Client: My target is a bacterial NUDIX hydrolase with this sequence: MTESSGADRADARGSAVPQPGLSRDSGDAWVHAPDGRRYWGRFGAAGLLVHHRRLGVLLQHRAVWSHFGDTWGLPGGARHENETAIEAALREAREEAGVPAHLVQLKFTSLFDLGFWSYTTVVVEAMEEFEPVISDQESIALRWVSADAVTALALHPGFASSWPALRGRLG

The starting design is a 66-residue minibinder: MTDEEEQEEFIAEIMAIAAELFSEEDITDEGDLRVRVYADGSDTPLFSNEALMEYLGKKFRVEVIQ

Modelled complex:
Amino acid sequence: MTESSGADRADARGSAVPQPGLSRDSGDAWVHAPDGRRYWGRFGAAGLLVHHRRLGVLLQHRAVWSHFGDTWGLPGGARHENETAIEAALREAREEAGVPAHLVQLKFTSLFDLGFWSYTTVVVEAMEEFEPVISDQESIALRWVSADAVTALALHPGFASSWPALRGRLG
Amino acid sequence: MTDEEEQEEFIAEIMAIAAELFSEEDITDEGDLRVRVYADGSDTPLFSNEALMEYLGKKFRVEVIQ
């Protein structure tokens, strides 16, 4: 076991934590202001936690060959420039899991803030049942999982770290 | 392992450390958890992804702040 702090371990969810495509503001770049000050860009990643009163929470099973493969977590990814965390989470969930934005309603958000980068879990309530659709190659399965059963799954490490607090706020 | 994957792992470790450190008092009214990472022996938090990744595999500490 390396005593190294991060190279050997799980990451924040959404897989898109690193800031690819340096042609866009990645959120970890300095932004020059007219008065000479610099500001942190505050892009990060966002994921969508969909809760349904009867079905539980919607979880995504990551492909075995992917980073942190064979674990369960949330659909999500990097925020785009000028995109809110809510917009990013909904976009990613639509693209990866077919979540229909018009059938969900915002409950709350939970921000993990490092100052120069952040991860937002956007928690929504599904107002109707819907059938999730696997629509990217990084997913093996999508399942509704009762909140009490979540910890029985092999969880993406970032989601595992957040789940106790999120569970407590779901009511 | 790619640079992206290494960063994902490092951030997940920081999240796990923070999750063990925080109390309800550390969460803001908006439900936010604020965390700063420091190089070992430094009082200055790391300010960027580039600075953070220089400490991959090195000593660091995590502080939960309000």
């Amino acid at each position: 076991m390396t005593e190294s702090s991060g190279a050997d371990r799980a990451d924040a969810r959404g897989s898109a934590v690193p800031q690819p495509g340096l042609s866009r503001d990645s959120g970890d770049a300095w932004v020059h202001a007219p008065d000479g000050r610099r500001y942190w860009g505050r892009f990060g990643a966002a994921g969508l936690l969909v809760h349904h009163r009867r079905l539980g929470v919607l979880l995504q099973h990551r492909a075995v060959w992917s980073h942190f493969g064979d674990t369960w977590g949330l659909p999500g990814g990097a925020r785009h420039e000028n995109e809110t965390a809510i917009e990013a989470a909904l976009r990613e969930a639509r693209e990866e899991a077919g979540v229909p934005a018009h059938l969900v309603q915002l409950k709350f958000t939970s921000l993990f803030d490092l100052g120069f980068w952040s991860y937002t879990t956007v928690v929504v309530e599904a107002m109707e049942e819907f059938e999730p659709v696997i629509s990217d190659q990084e997913s093996i399965a999508l399942r509704w999982v009762s909140a009490d059963a979540v910890t029985a799954l092999a969880l993406h490490p970032g989601f595992a770290s957040s789940w106790p607090a999120l569970r407590g706020r779901l009511g | 392992m790619t640079d992206e994957e290494e960063q994902e792992e490092f951030i997940a470790e920081i999240m796990a450390i923070a999750a063990e450190l925080f109390s309800e008092e550390d969460i803001t009214d908006e439900g936010d958890l604020r965390v700063r990472v420091y190089a070992d022996g430094s009082d200055t938090p790391l300010f960027s992804n580039e600075a953070l990744m220089e400490y991959l595999g090195k000593k660091f500490r995590v502080e939960v702040i309000q």

Where does it sit?

Consultant: The binder's first strand pairs with a target strand at L111 and D113. Its first helix lies against target H67, F68, F112, W117, P157 and G158, and its second helix reaches target F116. All structures and binding outcomes here come from computation, and none from measurement. Each step starts from the incumbent, the best design so far, and is compared with it.

Client: What does E8N+L33F do to the binder?

Consultant: Predicted affinity falls. Binder E8 rests against target H67, while binder L33 touches target F112 and forms backbone hydrogen bonds with target L111 and D113. The variant has no reliable placement. A shorter asparagine may lose reach, or a phenyl ring may crowd the paired strands, but the effects cannot be separated. Neither change is kept.

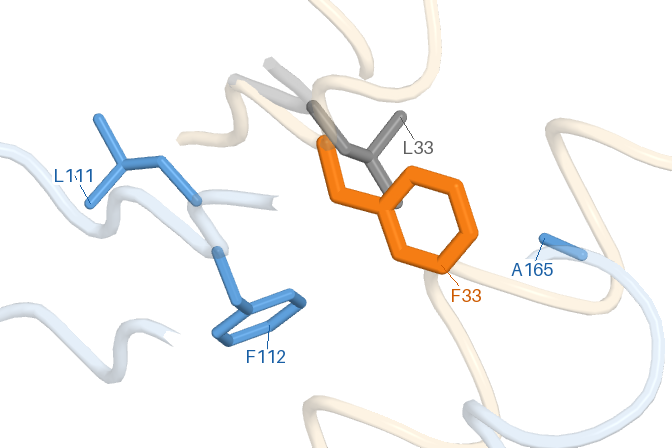
L33F is laid onto the earlier pose near target L111, F112 and A165, with the old side chain gray, the new one orange and target residues blue. These views use one predicted model apiece and draw its polar contacts as dashes; some don't hold up in repeat predictions, and the text doesn't count them.

Client: How about E25L?

Consultant: It sharply lowers predicted affinity. E25, in the binder's first helix, makes no lasting contact with the target, and the variant's position is uncertain, so contacts do not explain the result. The starting design remains the incumbent.

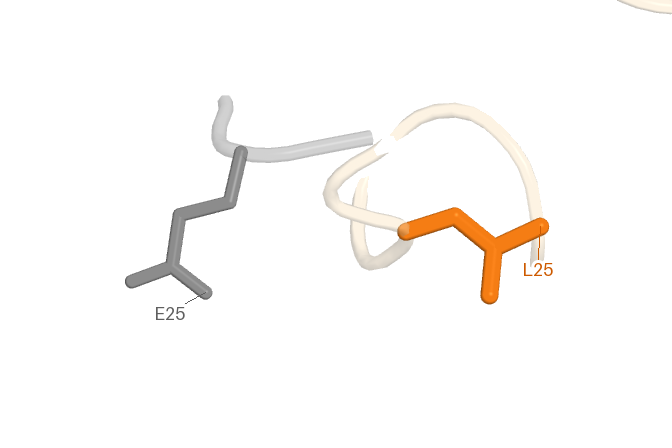
E25L is laid onto the earlier pose, with no target residue close enough to draw.

Client: And E9W+E50S?

Consultant: Predicted affinity falls steeply, and both changes are dropped. Binder E9 lies against the target loop at H67 and F68, whereas E50, in the binder's second helix, has no steady partner. The variant cannot be placed with confidence. Tryptophan may be too bulky beside that loop, though the serine could also contribute.

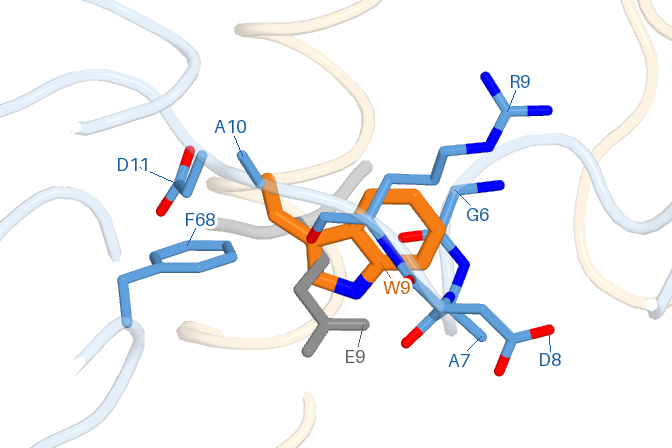
E9W is overlaid on the earlier pose beside target G6 through D11 and F68.

Client: What happens with G31L?

Consultant: Predicted affinity is essentially unchanged. G31, in the loop before the binder's first strand, only grazes target S110, L111 and R169. Leucine settles against target F108, S110, A165 and R169, and its backbone hydrogen-bonds to target S110 and L111. The binder shifts, gaining contacts that include a hydrogen bond from its E8 to target H156, but losing the bond from its R36 to the backbone of target D113. The added contact brings no clear benefit, so glycine stays.

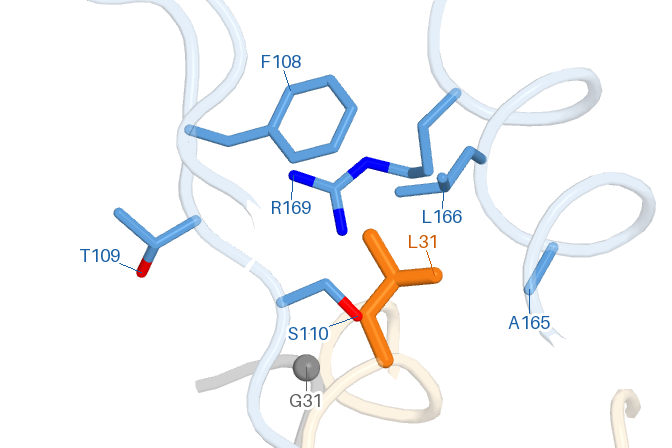
G31L is shown among target F108, T109, S110, A165, L166 and R169.

Client: How does Q7N+M15V fare?

Consultant: There is a large fall in predicted affinity. Both positions are in the binder's first helix, where Q7 has no consistent contact and M15 nestles against target F112 and G158. No dependable pose emerges for the variant. Valine is shorter than methionine and less suited to a helix, so it may leave that patch poorly covered, but this step does not isolate it. The incumbent stands.

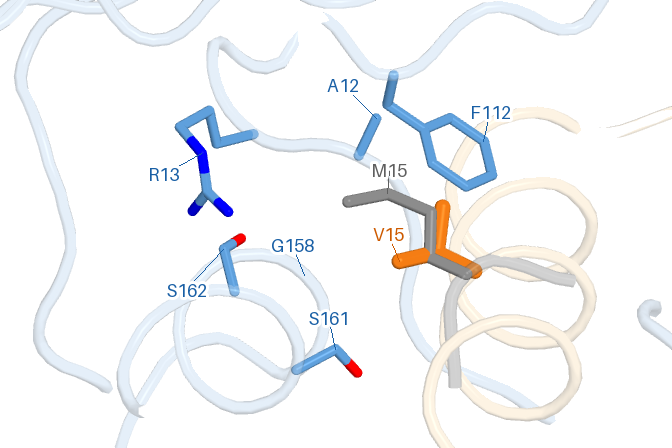
M15V is overlaid on the earlier pose near target residues including F112, G158, S161 and S162.

Client: What about D32N+F47D?

Consultant: Predicted affinity rises, and this becomes the incumbent. Both changes are in binder loops. N32 leans on target L111 as the aspartate does, and D47, like the phenylalanine, only brushes target F116. The pose shifts, and binder G31 gains a backbone hydrogen bond with target L111. That may extend the strand pairing, although neither change can take the credit alone.

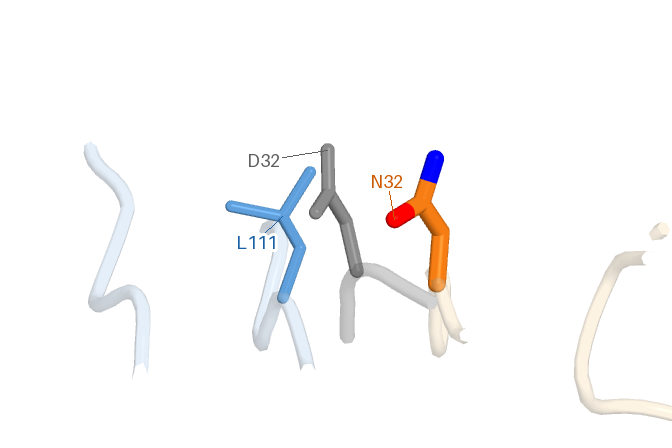
D32N is shown beside target L111.

Client: With those carried forward, what does V35E do?

Consultant: Predicted affinity falls a long way. V35 is in the binder's pairing strand, and in the starting pose it touches target F112 and L114 while its backbone bonds to target D113. The glutamate variant has no trustworthy pose. A plausible reason is the cost of putting a negative charge among hydrophobic side chains, close to an aspartate. Valine is retained.

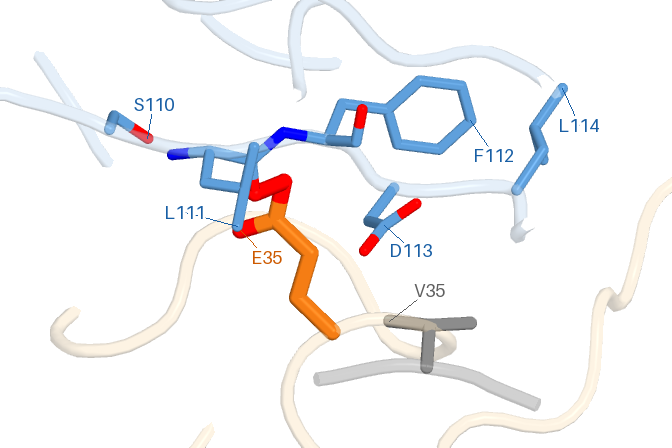
V35E is shown with target S110, L111, F112, D113 and L114.

Client: And D47N+M53F?

Consultant: This pair lowers predicted affinity greatly and is set aside. In the incumbent, binder D47 skims target F116, and the backbone of M53, in the binder's second helix, hydrogen-bonds to target R37. Where the new residues sit is unresolved. A rigid ring might fit less easily than flexible methionine, or the lost charge at 47 might matter.

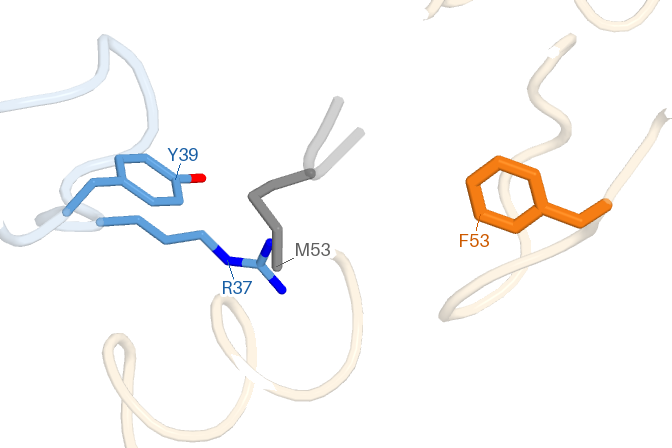
M53F is laid onto the earlier pose beside target R37 and Y39.

Client: What comes of M15E+M53I?

Consultant: Predicted affinity falls heavily, so both methionines stay. The changes replace the binder side chain covering target F112 and G158 and the residue whose backbone bonds to target R37, leaving no convincing pose. As with valine earlier, position 15 may miss a long nonpolar side chain, but in both steps another change clouds that inference.

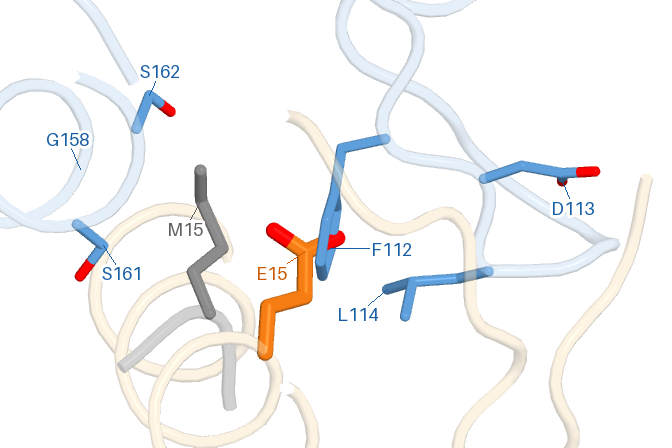
M15E is overlaid on the earlier pose near target F112, D113, L114, G158, S161 and S162.

Client: How does L33M turn out?

Consultant: It raises predicted affinity and joins the incumbent. Methionine preserves the backbone bonds to target L111 and D113 and the contact with target F112. As the pose adjusts, binder N32 gains a hydrogen bond to the backbone of target L111, while binder G31 loses its own. Binder E4 also leaves target W30, and binder V35 leaves target L114. An unbranched, flexible chain may fit beside target F112 more easily than leucine or phenylalanine in this setting, though the contacts alone do not establish why.

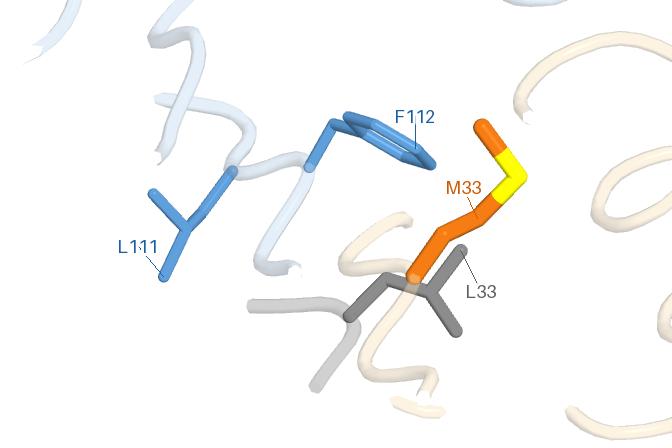
L33M is shown beside target L111 and F112.

Client: From there, what about Q7M+M53L?

Consultant: A steep fall in predicted affinity follows. In this incumbent, binder Q7 hydrogen-bonds to the backbone of target W40, and binder M53 rests on target Y39. The variant's placement is unreliable. Methionine lacks glutamine's amide for that bond, and branched leucine may meet the tyrosine less well. Either could be responsible, and neither is kept.

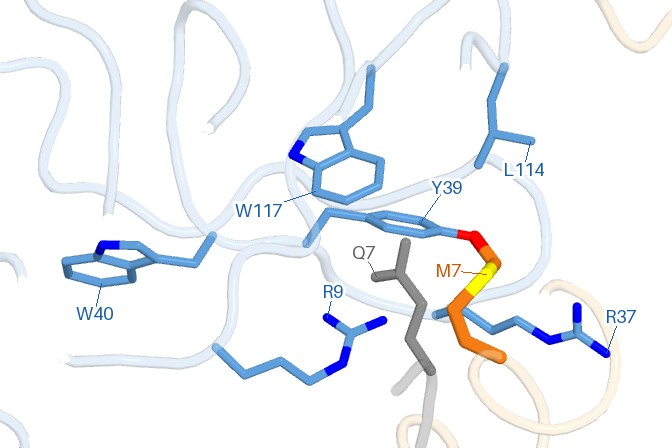
Q7M is shown with target R9, R37, Y39, W40, L114 and W117.

Client: What does E5M give?

Consultant: Predicted affinity falls. E5, early in the binder's first helix, lies against target H67 and hydrogen-bonds to it through the binder backbone. Methionine still touches the histidine, but the pose moves and the bond disappears. Since that bond uses the backbone, the side chain probably affects it indirectly, through the seating of the helix. Glutamate stays.

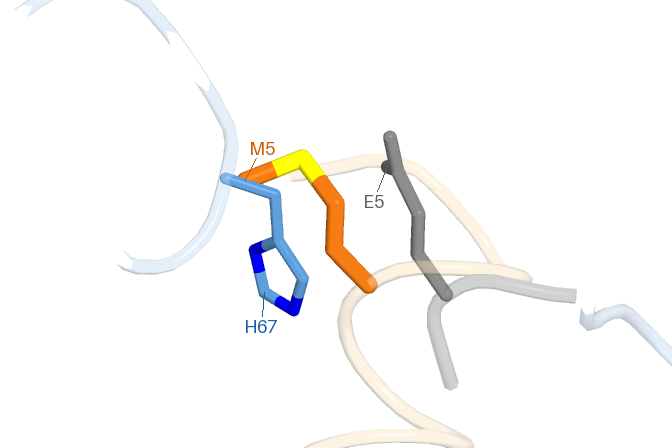
E5M is shown next to target H67.

Client: And E30I+G31L?

Consultant: Together they send predicted affinity sharply down. The incumbent's loop uses its backbone to hydrogen-bond from E30 to target R169 and from G31 to target S110. With the bulky hydrophobic replacements, no clear pose is found. The loop may no longer adopt the shape those bonds need, and the pair is discarded.

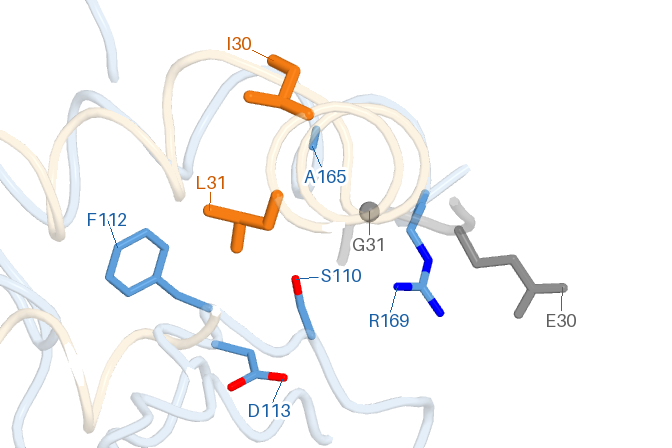
E30I+G31L is laid onto the earlier pose near target S110, F112, D113, A165 and R169.

Client: What does G31L alone do in this incumbent?

Consultant: Predicted affinity falls by a wide margin. Glycine's backbone bond to target S110 gives way to backbone bonds with target T109 and L111, and leucine contacts target S110 and A165. The binder shifts: its E5 and E8 gain contact with target F68, but its E5 loses the bond to target H67, its E9 leaves that histidine, and its E4 leaves target W40. The same change is neutral in the starting design, so its cost appears to depend on the changes adopted since. Glycine remains.

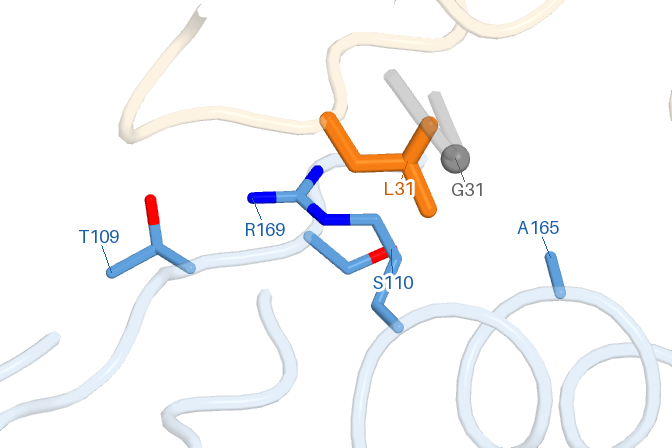
G31L is shown with target T109, S110, A165 and R169.

Client: How about E5N?

Consultant: The fall in predicted affinity is large. Asparagine keeps both the contact and the backbone bond with target H67. In the shifted pose, binder D47 gains a salt bridge to target R37, and binder V35 replaces binder R36 against target L114. These contacts do not account for the loss. With methionine also doing worse, glutamate's charge may matter here, and the incumbent keeps it.

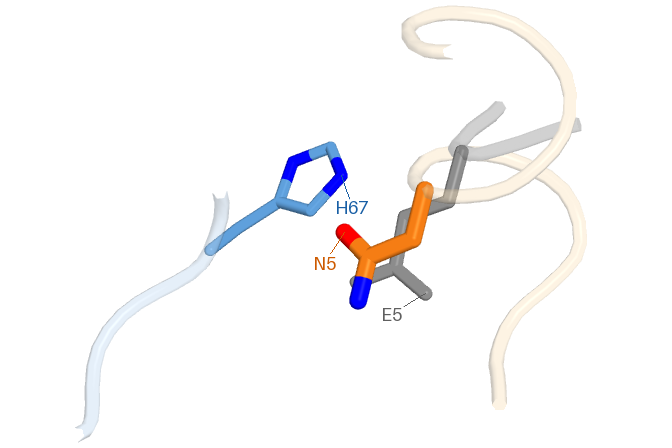
E5N is shown next to target H67.

Client: What is the result of G31L+M33L?

Consultant: Predicted affinity falls, leaving the incumbent in place. Binder L31 keeps the bond to target S110, adds a backbone bond with target L111, and lies against target F108, S110, A165, L166 and R169. Binder L33 maintains the strand pairing but lacks methionine's contact with target F112. Among other rearrangements, binder V35 regains target L114, while binder E30 loses its bond to target R169 and binder A19 leaves target S161. The fall is smaller than with G31L alone, suggesting that leucine at 31 is better tolerated with leucine at 33.

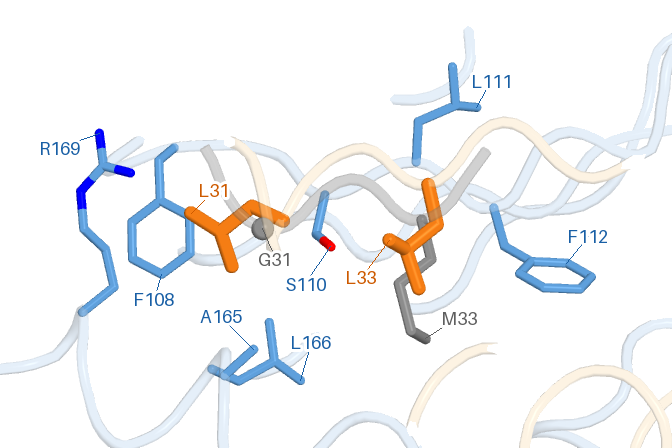
G31L+M33L is shown among target F108, S110, L111, F112, A165, L166 and R169.

Client: Which design is best overall?

Consultant: The one carrying D32N+L33M+F47D, with a confidently modelled interface and predicted affinity far above the start: MTDEEEQEEFIAEIMAIAAELFSEEDITDEGNMRVRVYADGSDTPLDSNEALMEYLGKKFRVEVIQ

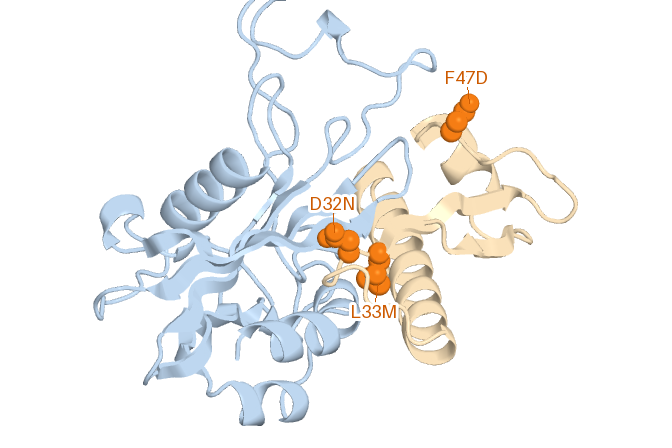
The whole final complex is shown with the target pale blue, the binder pale orange, and the side chains changed by D32N+L33M+F47D as orange spheres.

Client: So what does this target want from a binder?

Consultant: The predictions favor a strand that pairs with the backbone of target L111 and D113, with nonpolar side chains around target F112: flexible methionine at binder 33, valine at 35 and probably methionine at 15. In the adjoining binder loop, they favor glycine at 31 and asparagine at 32, which bond to target S110 and L111, though the asparagine's benefit is seen only together with aspartate at 47.

On the helices, they favor glutamate at binder 5 against target H67. Paired changes give weaker support for keeping binder E8 and E9 by that histidine, binder Q7 bonded to target W40, and binder M53 on target Y39.

They argue against burying charge near target F112, replacing binder E25 with leucine, and adding leucine at 31 alongside M33. A more extensive interface need not raise predicted affinity, so each change has to be judged in the sequence that will carry it.